# Fitting a helical minibinder to FliT

The starting design is a 77-residue minibinder that lays its second helix across the flagellar protein FliT from Clostridium chromiireducens. Every structure and binding effect described here is computed, not measured.

Target sequence: MNEKLKSYLEDFKKCTIEMIEDLEKDDLDNFEAGLNRRQQIIEKISELNFDKNEFKEICKQLDVETFDNELNKRTKDEKDKLRQKILNLKKSQSANTVYQSNTNKINIFSKKV

Starting binder: SRRFRELKRRVRERREELRRAGEPAAAAEVELIFLIYAAIYTFAELRRRFLGDDDADEEEIERFGREVLAELEEVER

Here is the predicted structure of the unmutated complex.
């Protein structure tokens, strides 16, 4: 009972940590796979019987919210960085063609584009 | 989830619009916006389903979808 729930929440946390690392490596494909895995874990947890207090205590014990908050912050930071690079690229295209860091990062994110 | 599929379809549409307009960098931004909000949504869904926040669930999810779509429309050429 509590062991299966704890195991799934450990998997959720591990997946969250891996997604933070994926952003650091610019591995968007693995980042998206992590989102799908988090959703699958939620579905597996929904098949278990447990009381709400057990859920709360395990999440607190594992610091699940802390790592999820870090993931959300880091992904928002990456979005803001990308928007700044796009804005700077548009300014450069008005005067000249410059594809230094912005082009390289965008190519890494959208390698198959 | 049905909500993820619908949102991913809208992201795909916006991404292709930007690609047709010659804006591959903006198309990449659209993808990242979706992934950010999808990450937030999975943990909110976890809390909703297992901590009993039923009353906020449907309004929160609808607001989430509206926020993502608004962000997608702000990504311009």
């Amino acid at each position: 009972m509590n062991e299966k729930l704890k195991s799934y929440l450990e998997d959720f946390k591990k997946c969250t940590i891996e997604m933070i690392e994926d952003l650091e490596k610019d591995d968007l494909d693995n980042f998206e796979a992590g989102l799908n895995r988090r959703q699958q874990i939620i579905e597996k947890i929904s098949e278990l019987n447990f009381d709400k207090n057990e859920f709360k205590e395990i999440c607190k014990q594992l610091d699940v919210e802390t790592f999820d908050n870090e993931l959300n912050k880091r992904t928002k930071d990456e979005k803001d960085k990308l928007r700044q690079k796009i804005l700077n690229l548009k300014k450069s295209q008005s005067a000249n063609t410059v594809y230094q860091s912005n082009t390289n990062k965008i190519n890494i994110f959208s390698k198959k584009v | 989830s049905r909500r993820f599929r619908e949102l991913k379809r809208r992201v795909r549409e916006r991404r292709e619009e930007l690609r047709r307009a010659g804006e591959p960098a903006a198309a990449a931004e659209v993808e990242l916006i979706f992934l950010i909000y999808a990450a937030i949504y999975t943990f909110a869904e976890l809390r909703r389903r297992f901590l009993g926040d039923d009353d906020a669930d449907e309004e929160e999810i609808e607001r989430f979808g509206r926020e993502v779509l608004a962000e997608l429309e702000e990504v311009e050429r």

Near the beginning of that helix, the binder's Glu29 pairs with FliT's Arg83. Midway along, binder Leu32, Leu35 and Ile36 rest against the target's helices. Toward the far end, binder Phe43, Leu46 and Phe50 meet a greasy patch around FliT's Phe12, Ile42 and Phe55.

Each round makes replacements in the reference, the best binder so far, and is judged against it.

## Along the second helix

Round 1 is L35I/I40K/L46G. Binder Leu35 lies against FliT's Phe31, Glu32 and Leu35, Ile40 against its Asn72, and Leu46 against its Phe12, Ile42 and Phe55. The variant's predicted affinity is lower than the reference's. The binder shifts, Ile35 loses the target's Glu32, and Lys40 and Gly46 hardly reach FliT. Stripping a leucine from the greasy patch is a plausible cause, though it is not tested alone.

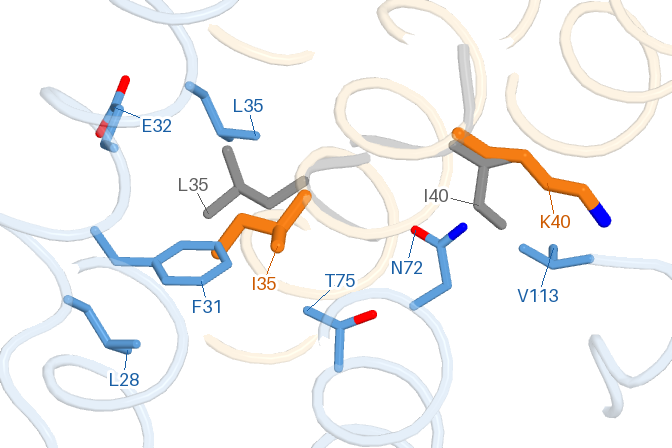
L35I and I40K near FliT's Phe31, Leu35 and Asn72, with old side chains gray, new ones orange and target residues blue. The close-ups each come from a single predicted structure, whose polar contacts are dashed; the discussion ignores those that don't recur across predictions.

Round 2 brings E29R/L51A/E76G. Binder Glu29 has its salt bridge, Leu51 contacts FliT's Lys52, Phe55 and Lys56, and Glu76 grazes its Lys90. The prediction is an improvement, and all three replacements carry forward. Ala51 still touches the target's Phe55 and Lys56, but Arg29 gives up the bridge and Gly76 has no lasting contact. Small gains elsewhere, including binder Ala28 meeting FliT's Phe109, do not clearly explain the result.

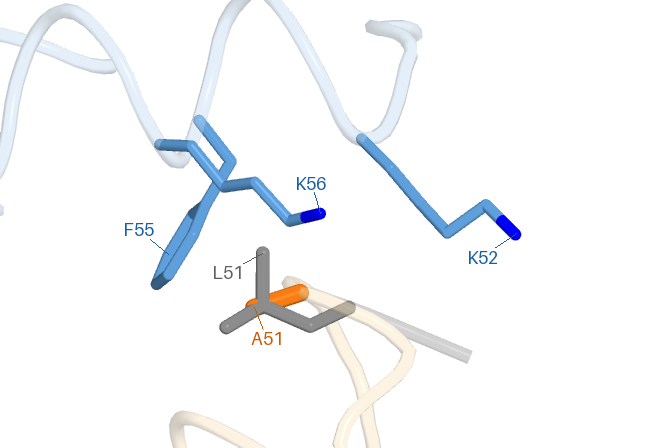
L51A beside FliT's Lys52, Phe55 and Lys56.

Round 3 tries A28G/I36V/E60R. Besides that Ala28 contact, the binder has Ile36 on FliT's Thr75 and Lys79, and Glu60 paired with its Lys76. The computed call is worse. Val36 holds its place, but Gly28 loses the target's Phe109 and Arg60 forms no bridge. The lost charge pair and glycine's tendency to loosen helices could both matter.

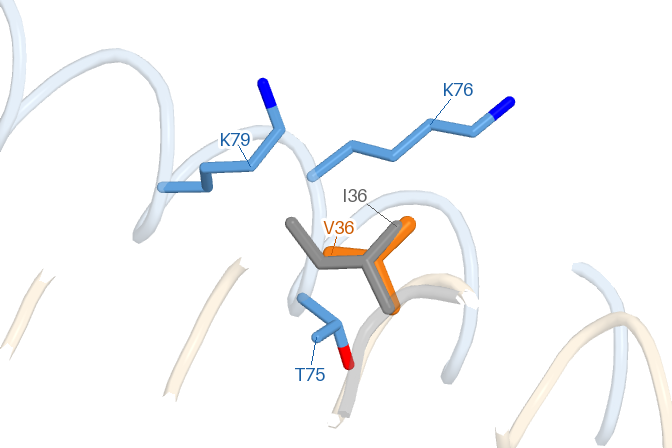
I36V among FliT's Thr75, Lys76 and Lys79.

Round 4 combines L32I/E45V/A51I/E60A. Binder Leu32 sits against FliT's Glu78, Leu82 and Phe109, Glu45 against its Ile42 and Ala51 against its Phe55 and Lys56, while Glu60 pairs with its Lys76. Predicted affinity falls far below the reference's. No reliable placement emerges, so there are no new contacts to read. Three side chains that branch near the backbone may strain the helix.

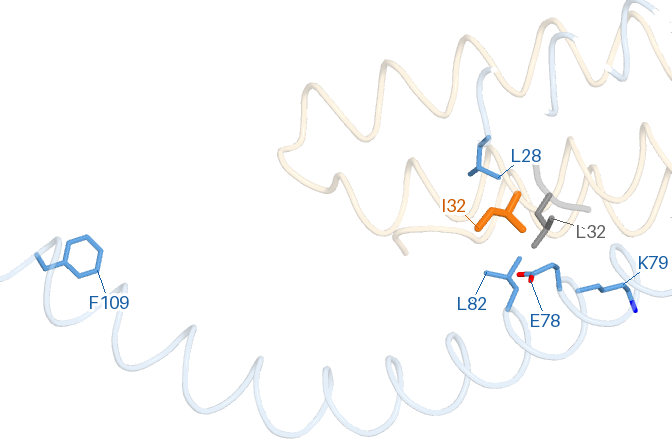
L32I with FliT's Glu78, Leu82 and Phe109.

## The Phe12 site and the charged rim

Round 5 makes one replacement, F43Y, where the binder's ring touches FliT's Phe12, Val64, Glu65 and Asp68. The modelled result is an improvement, and the tyrosine stays. It keeps all those neighbours except Val64. A ring with a polar tip may suit a site that is part greasy and part acidic, although no new hydrogen bond appears.

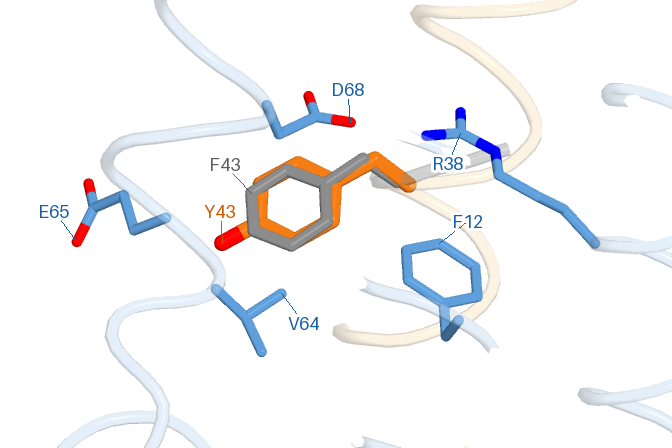
F43Y near FliT's Phe12, Glu65 and Asp68.

Round 6 is A26E/R29E/E31R. Binder Ala26 has no stable partner, Arg29 leans on FliT's Ile86, and Glu31 sits close to its similarly charged Asp29 and Glu32. The predicted call is better, making this the reference. Glu26 pairs with the target's Lys90, and Glu29 recovers its bridge to Arg83. Arg31 bridges both target acids and hydrogen-bonds to the backbone of FliT's Leu28. All three now face opposite charges, which probably explains their joint gain.

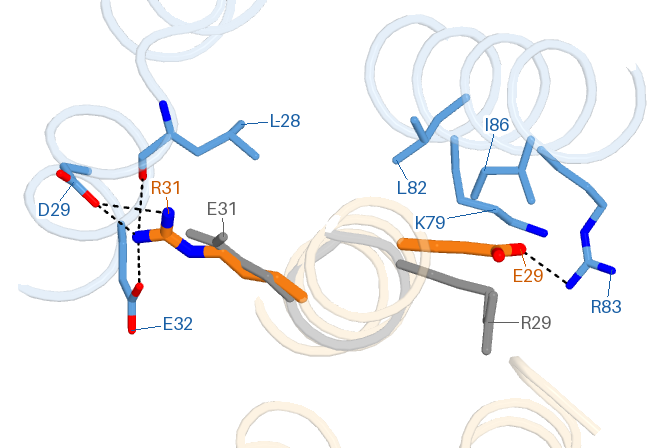
E31R and R29E with FliT's Asp29, Glu32 and Arg83.

## The Phe55 patch and the Thr75 surface

Round 7 tests F50Y. The binder's Phe50 nestles among FliT's Ile42, Ile45, Ser46, Phe50 and Phe55. Predicted affinity is about the same, so the reference stands. Tyr50 keeps those neighbours and adds hydrogen bonds to the target backbone at Ile42 and Ser46. They may only repay the cost of taking a hydroxyl out of water.

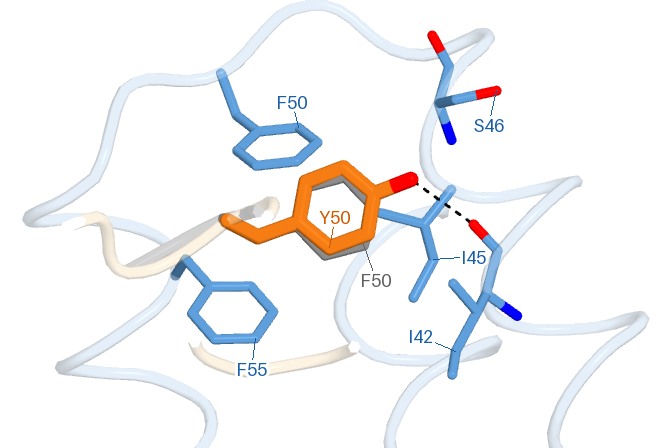
F50Y among FliT's Ile42, Ser46 and Phe55.

Round 8 takes I36V alone, where binder Ile36 rests on FliT's Thr75, Lys76 and Lys79. The change is computed to be roughly neutral and is not kept. Valine reaches the same three residues, so isoleucine's extra carbon seems dispensable. This also points to the other two replacements as the trouble in round 3.

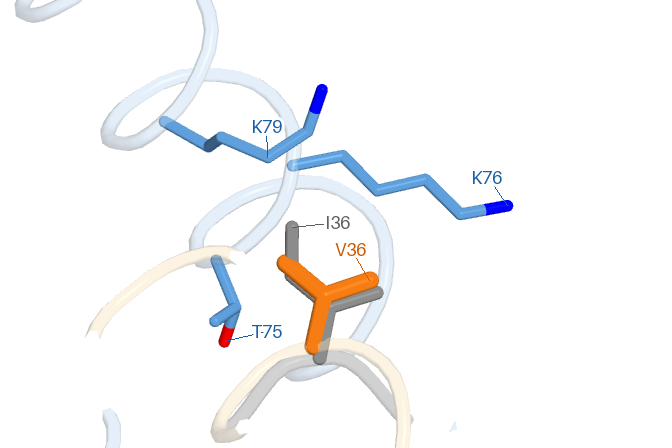
I36V against FliT's Thr75, Lys76 and Lys79.

Round 9 joins R31P/I36T/F50T/A51F. Binder Arg31 holds FliT's acidic pair, Ile36 lies on its Thr75 surface, and Phe50 and Ala51 flank its Phe55. The predicted call is far worse. The binder moves, Pro31 loses the bridges, and Thr50 keeps only the target's Phe50 and Phe55. Thr36 and Phe51 retain their neighbours, so suspicion falls on the helix-breaking proline and the lost ring.

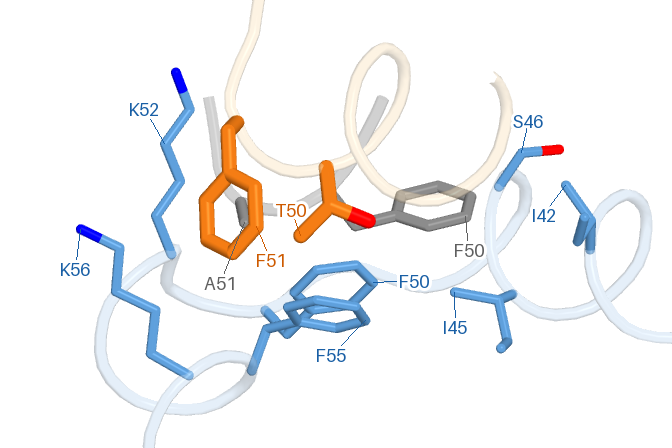
F50T and A51F around FliT's Phe50, Lys52 and Phe55.

## Salt bridges and their neighbours

Round 10 makes E26Q/R31Y/R49V. Binder Glu26 pairs with FliT's Lys90, Arg31 with its Asp29 and Glu32, and Arg49 with its Glu43. The variant is expected to bind far more weakly than the reference. Tyr31 hydrogen-bonds to the target's Glu32, while Gln26 and Val49 make only glancing contact. Losing salt bridges at three positions is the likely cost.

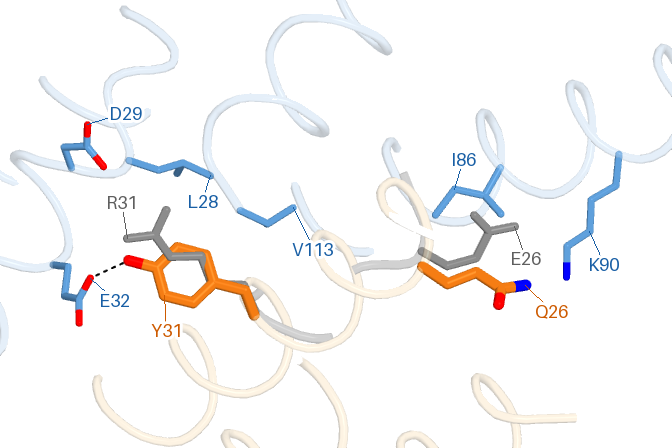
R31Y and E26Q near FliT's Asp29, Glu32 and Lys90.

Round 11 is A28G/F50Y/E71Y. Binder Ala28 brushes FliT's Leu82, Phe50 fills the Phe55 patch, and Glu71, on the third helix, pairs with the target's Lys79. The prediction is a large setback. Tyr71 finds FliT's Leu82, Ile86 and Leu89, but the binder shifts and its Glu26 loses the target's Lys90. Since F50Y alone is about neutral, Tyr71 or the now contactless Gly28 is more likely responsible.

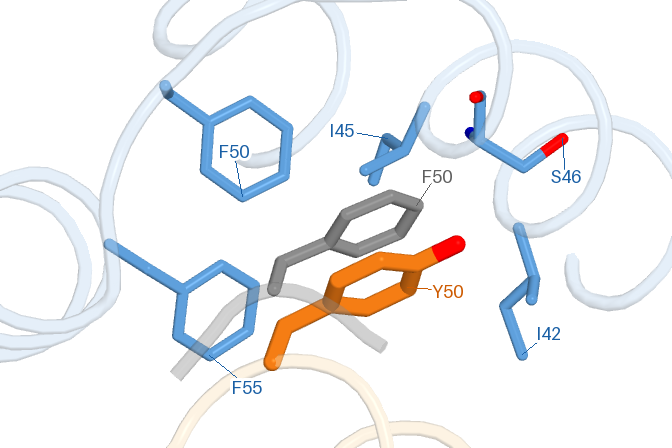
F50Y with FliT's Ile45, Ser46 and Phe55.

## The centre of the interface

Round 12 tries A39P/Y43F/R66E. The backbone of binder Ala39 hydrogen-bonds to FliT's Arg38, Tyr43 occupies the Phe12 site, and Arg66 has no regular partner. The modelled call is far worse. Pro39 keeps the bond and adds the target's Phe31, Leu35 and Leu71, Phe43 keeps its neighbours, and Glu66 stays free. A mid-helix proline probably distorts the backbone, on top of undoing round 5's gain.

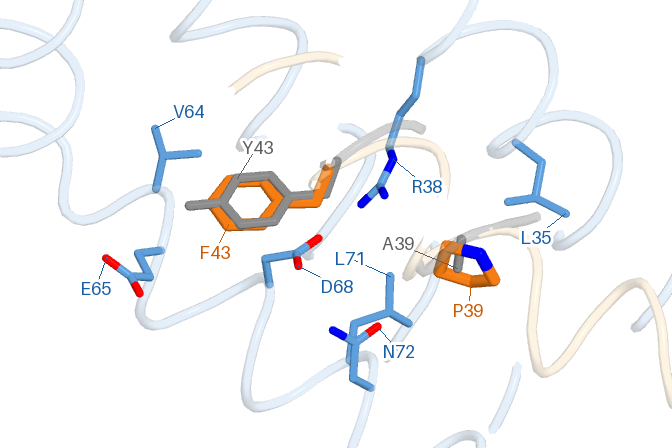
A39P and Y43F near FliT's Arg38, Asp68 and Leu71.

Round 13 combines I36A/A39N/L46I/G52A. Binder Ile36 covers FliT's Thr75 surface, Ala39 bonds to its Arg38, Leu46 touches its Leu9, Phe12, Ile42 and Phe55, and Gly52 skims its Lys52. Predicted affinity is lower than the reference's. Asn39 trades the Arg38 bond for one to the target's Thr75, Ala36 scarcely reaches that threonine, and Ile46 loses FliT's Leu9. Ala52 changes little. Thinner packing is a reasonable explanation.

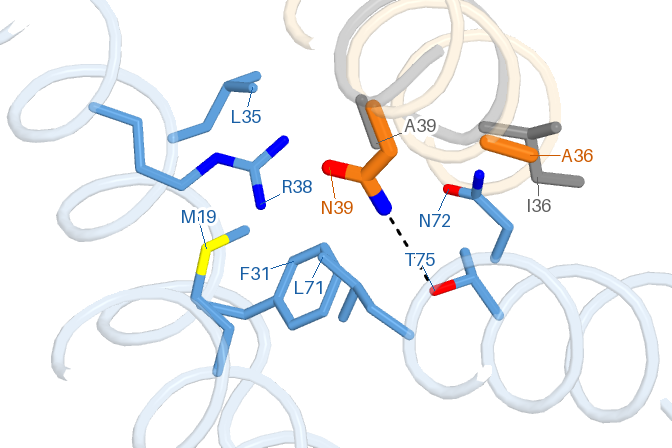
A39N and I36A with FliT's Arg38, Leu71 and Thr75.

Round 14 is E45S/L46Y/F50V. Binder Glu45 lies near FliT's Glu43, a like charge, while Leu46 and Phe50 fill the greasy patch. The computed result is a large setback. Ser45 removes the repulsion, but the binder shifts, Tyr46 now sits by the target's Phe12 and Asp68, and Val50 keeps only its Ile45 and Phe55. Tyrosine seems too bulky for one spot and valine too small for the other.

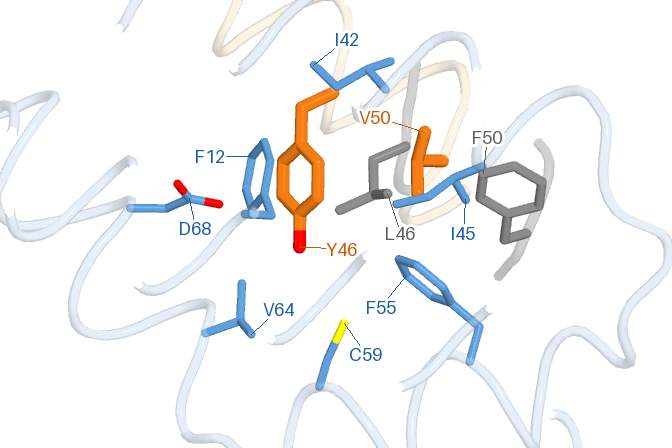
L46Y and F50V near FliT's Phe12, Phe55 and Asp68.

## From Leu82 to Asp68

Round 15 makes A28L/I36L/Y43L. Binder Ala28 just reaches FliT's Leu82, Ile36 rests on its Thr75 surface, and Tyr43 touches its Phe12, Glu65 and Asp68. The predicted call is worse. Leu28 settles on the target's Leu82 and Leu36 adds its Asn72, but Leu43 keeps only its Asp68. Losing the ring probably outweighs the added packing.

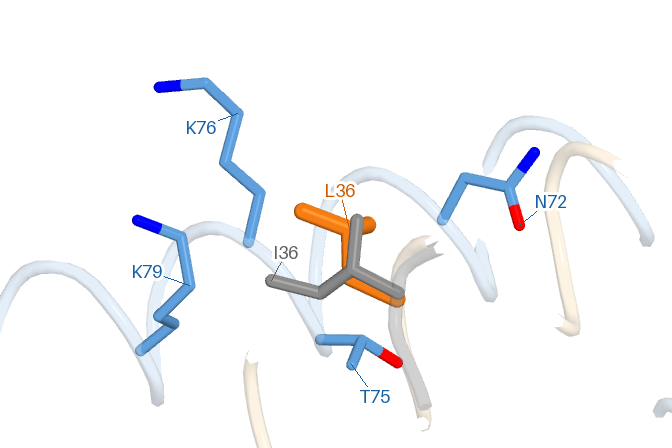
I36L beside FliT's Asn72, Thr75, Lys76 and Lys79.

Round 16 tries L7V/A28L/F34Y/I36L. Binder Ala28 and Ile36 start as before, and neither Leu7 nor Phe34 has a persistent target contact. Predicted affinity rises, and this becomes the reference. Binder Leu28 again meets FliT's Leu82, and Leu36 lies on its Asn72, Thr75 and Lys76. Tyr34 only grazes the target's Glu32, and Val7 stays clear. The leucines plausibly help now that Tyr43 remains, though the other two replacements may contribute.

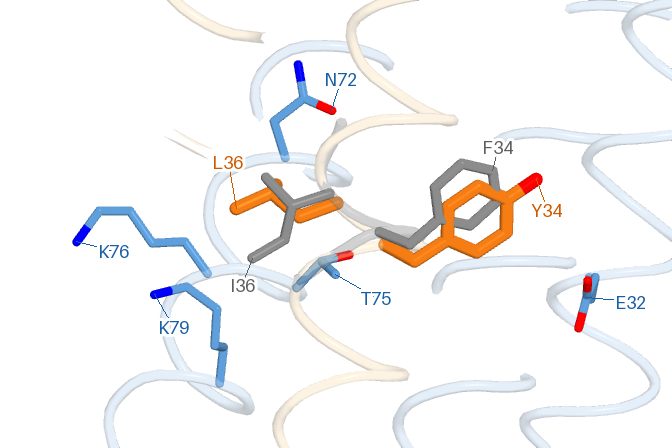
I36L and F34Y with FliT's Glu32, Asn72 and Thr75.

## The polar edges

Round 17 brings E26L/R31Y/I40Y/T42R. Binder Glu26 touches FliT's Ile86, Arg31 bridges its acidic pair, Ile40 meets its Asn72 and Thr42 its Arg38. The prediction is a setback. Leu26 keeps its contact and Arg42 hydrogen-bonds to the target's Gln39, but Tyr40 loosens its hold. Tyr31 again swaps two salt bridges for a hydrogen bond, probably a poor trade.

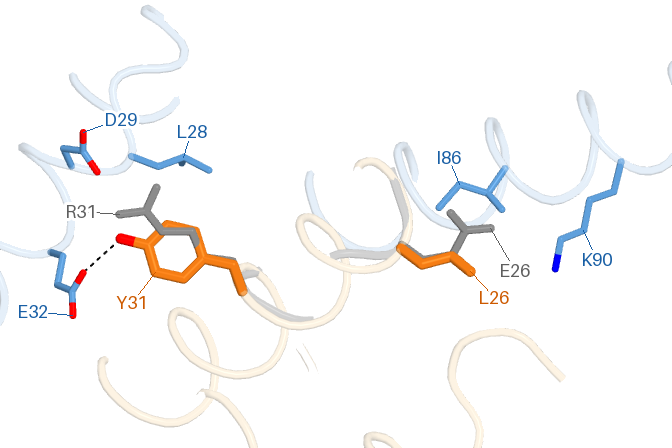
R31Y and E26L near FliT's Asp29, Glu32 and Ile86.

Round 18 is E29Q/Y43F/R49A. Binder Glu29 and Arg49 pair with FliT's Arg83 and Glu43, and Tyr43 sits at its Phe12. The computed call is far worse. Gln29 keeps some packing without the bridge, and Ala49 loses contact. Phe43 regains the target's Val64 but reverses round 5. Two lost charge pairs likely add to that cost.

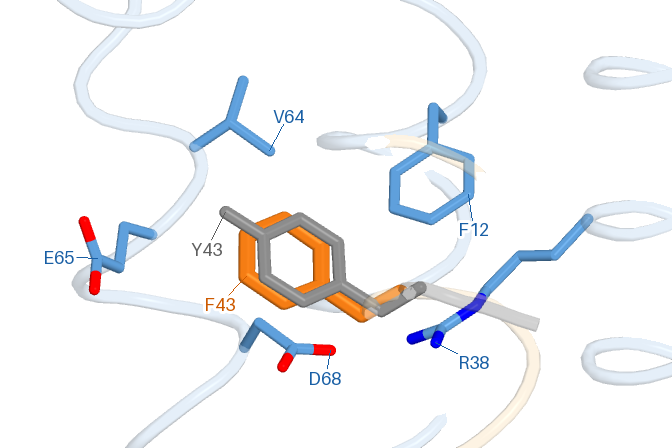
Y43F among FliT's Phe12, Val64, Glu65 and Asp68.

## What FliT wants

The best design comes from round 16 and carries L7V/A26E/A28L/E31R/F34Y/I36L/F43Y/L51A/E76G. It is predicted to bind far better than the start, with a confidently modelled interface.

Final binder: SRRFREVKRRVRERREELRRAGEPAEALEVRLIYLLYAAIYTYAELRRRFAGDDDADEEEIERFGREVLAELEEVGR

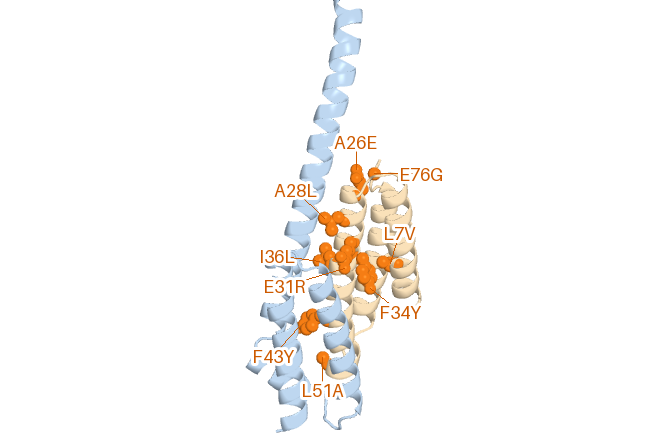
The final complex, with FliT pale blue, the binder pale orange and side chains that differ from the start as orange spheres.

The predictions favor one unbroken helix with a hydrophobic face. On the binder, that means leucines at 28, 32 and 35, a medium aliphatic side chain at 36, Leu46 in the greasy patch and an aromatic ring at 50. Alanine suffices at 51. Tyrosine at 43, between FliT's Phe12 and its acidic neighbours, is the one gain shown in isolation.

Around that face, the predictions favor opposite charges: binder Arg31 for FliT's Asp29 and Glu32, Arg49 for its Glu43, Glu29 for its Arg83 and Glu71 for its Lys79. This evidence comes from grouped replacements, and round 2 improves even without Glu29.

The predictions disfavor variants that put proline or glycine inside the binding helix, shrink positions 43, 46 or 50, or remove several salt bridges together. Extra contacts alone do not ensure a better predicted binder.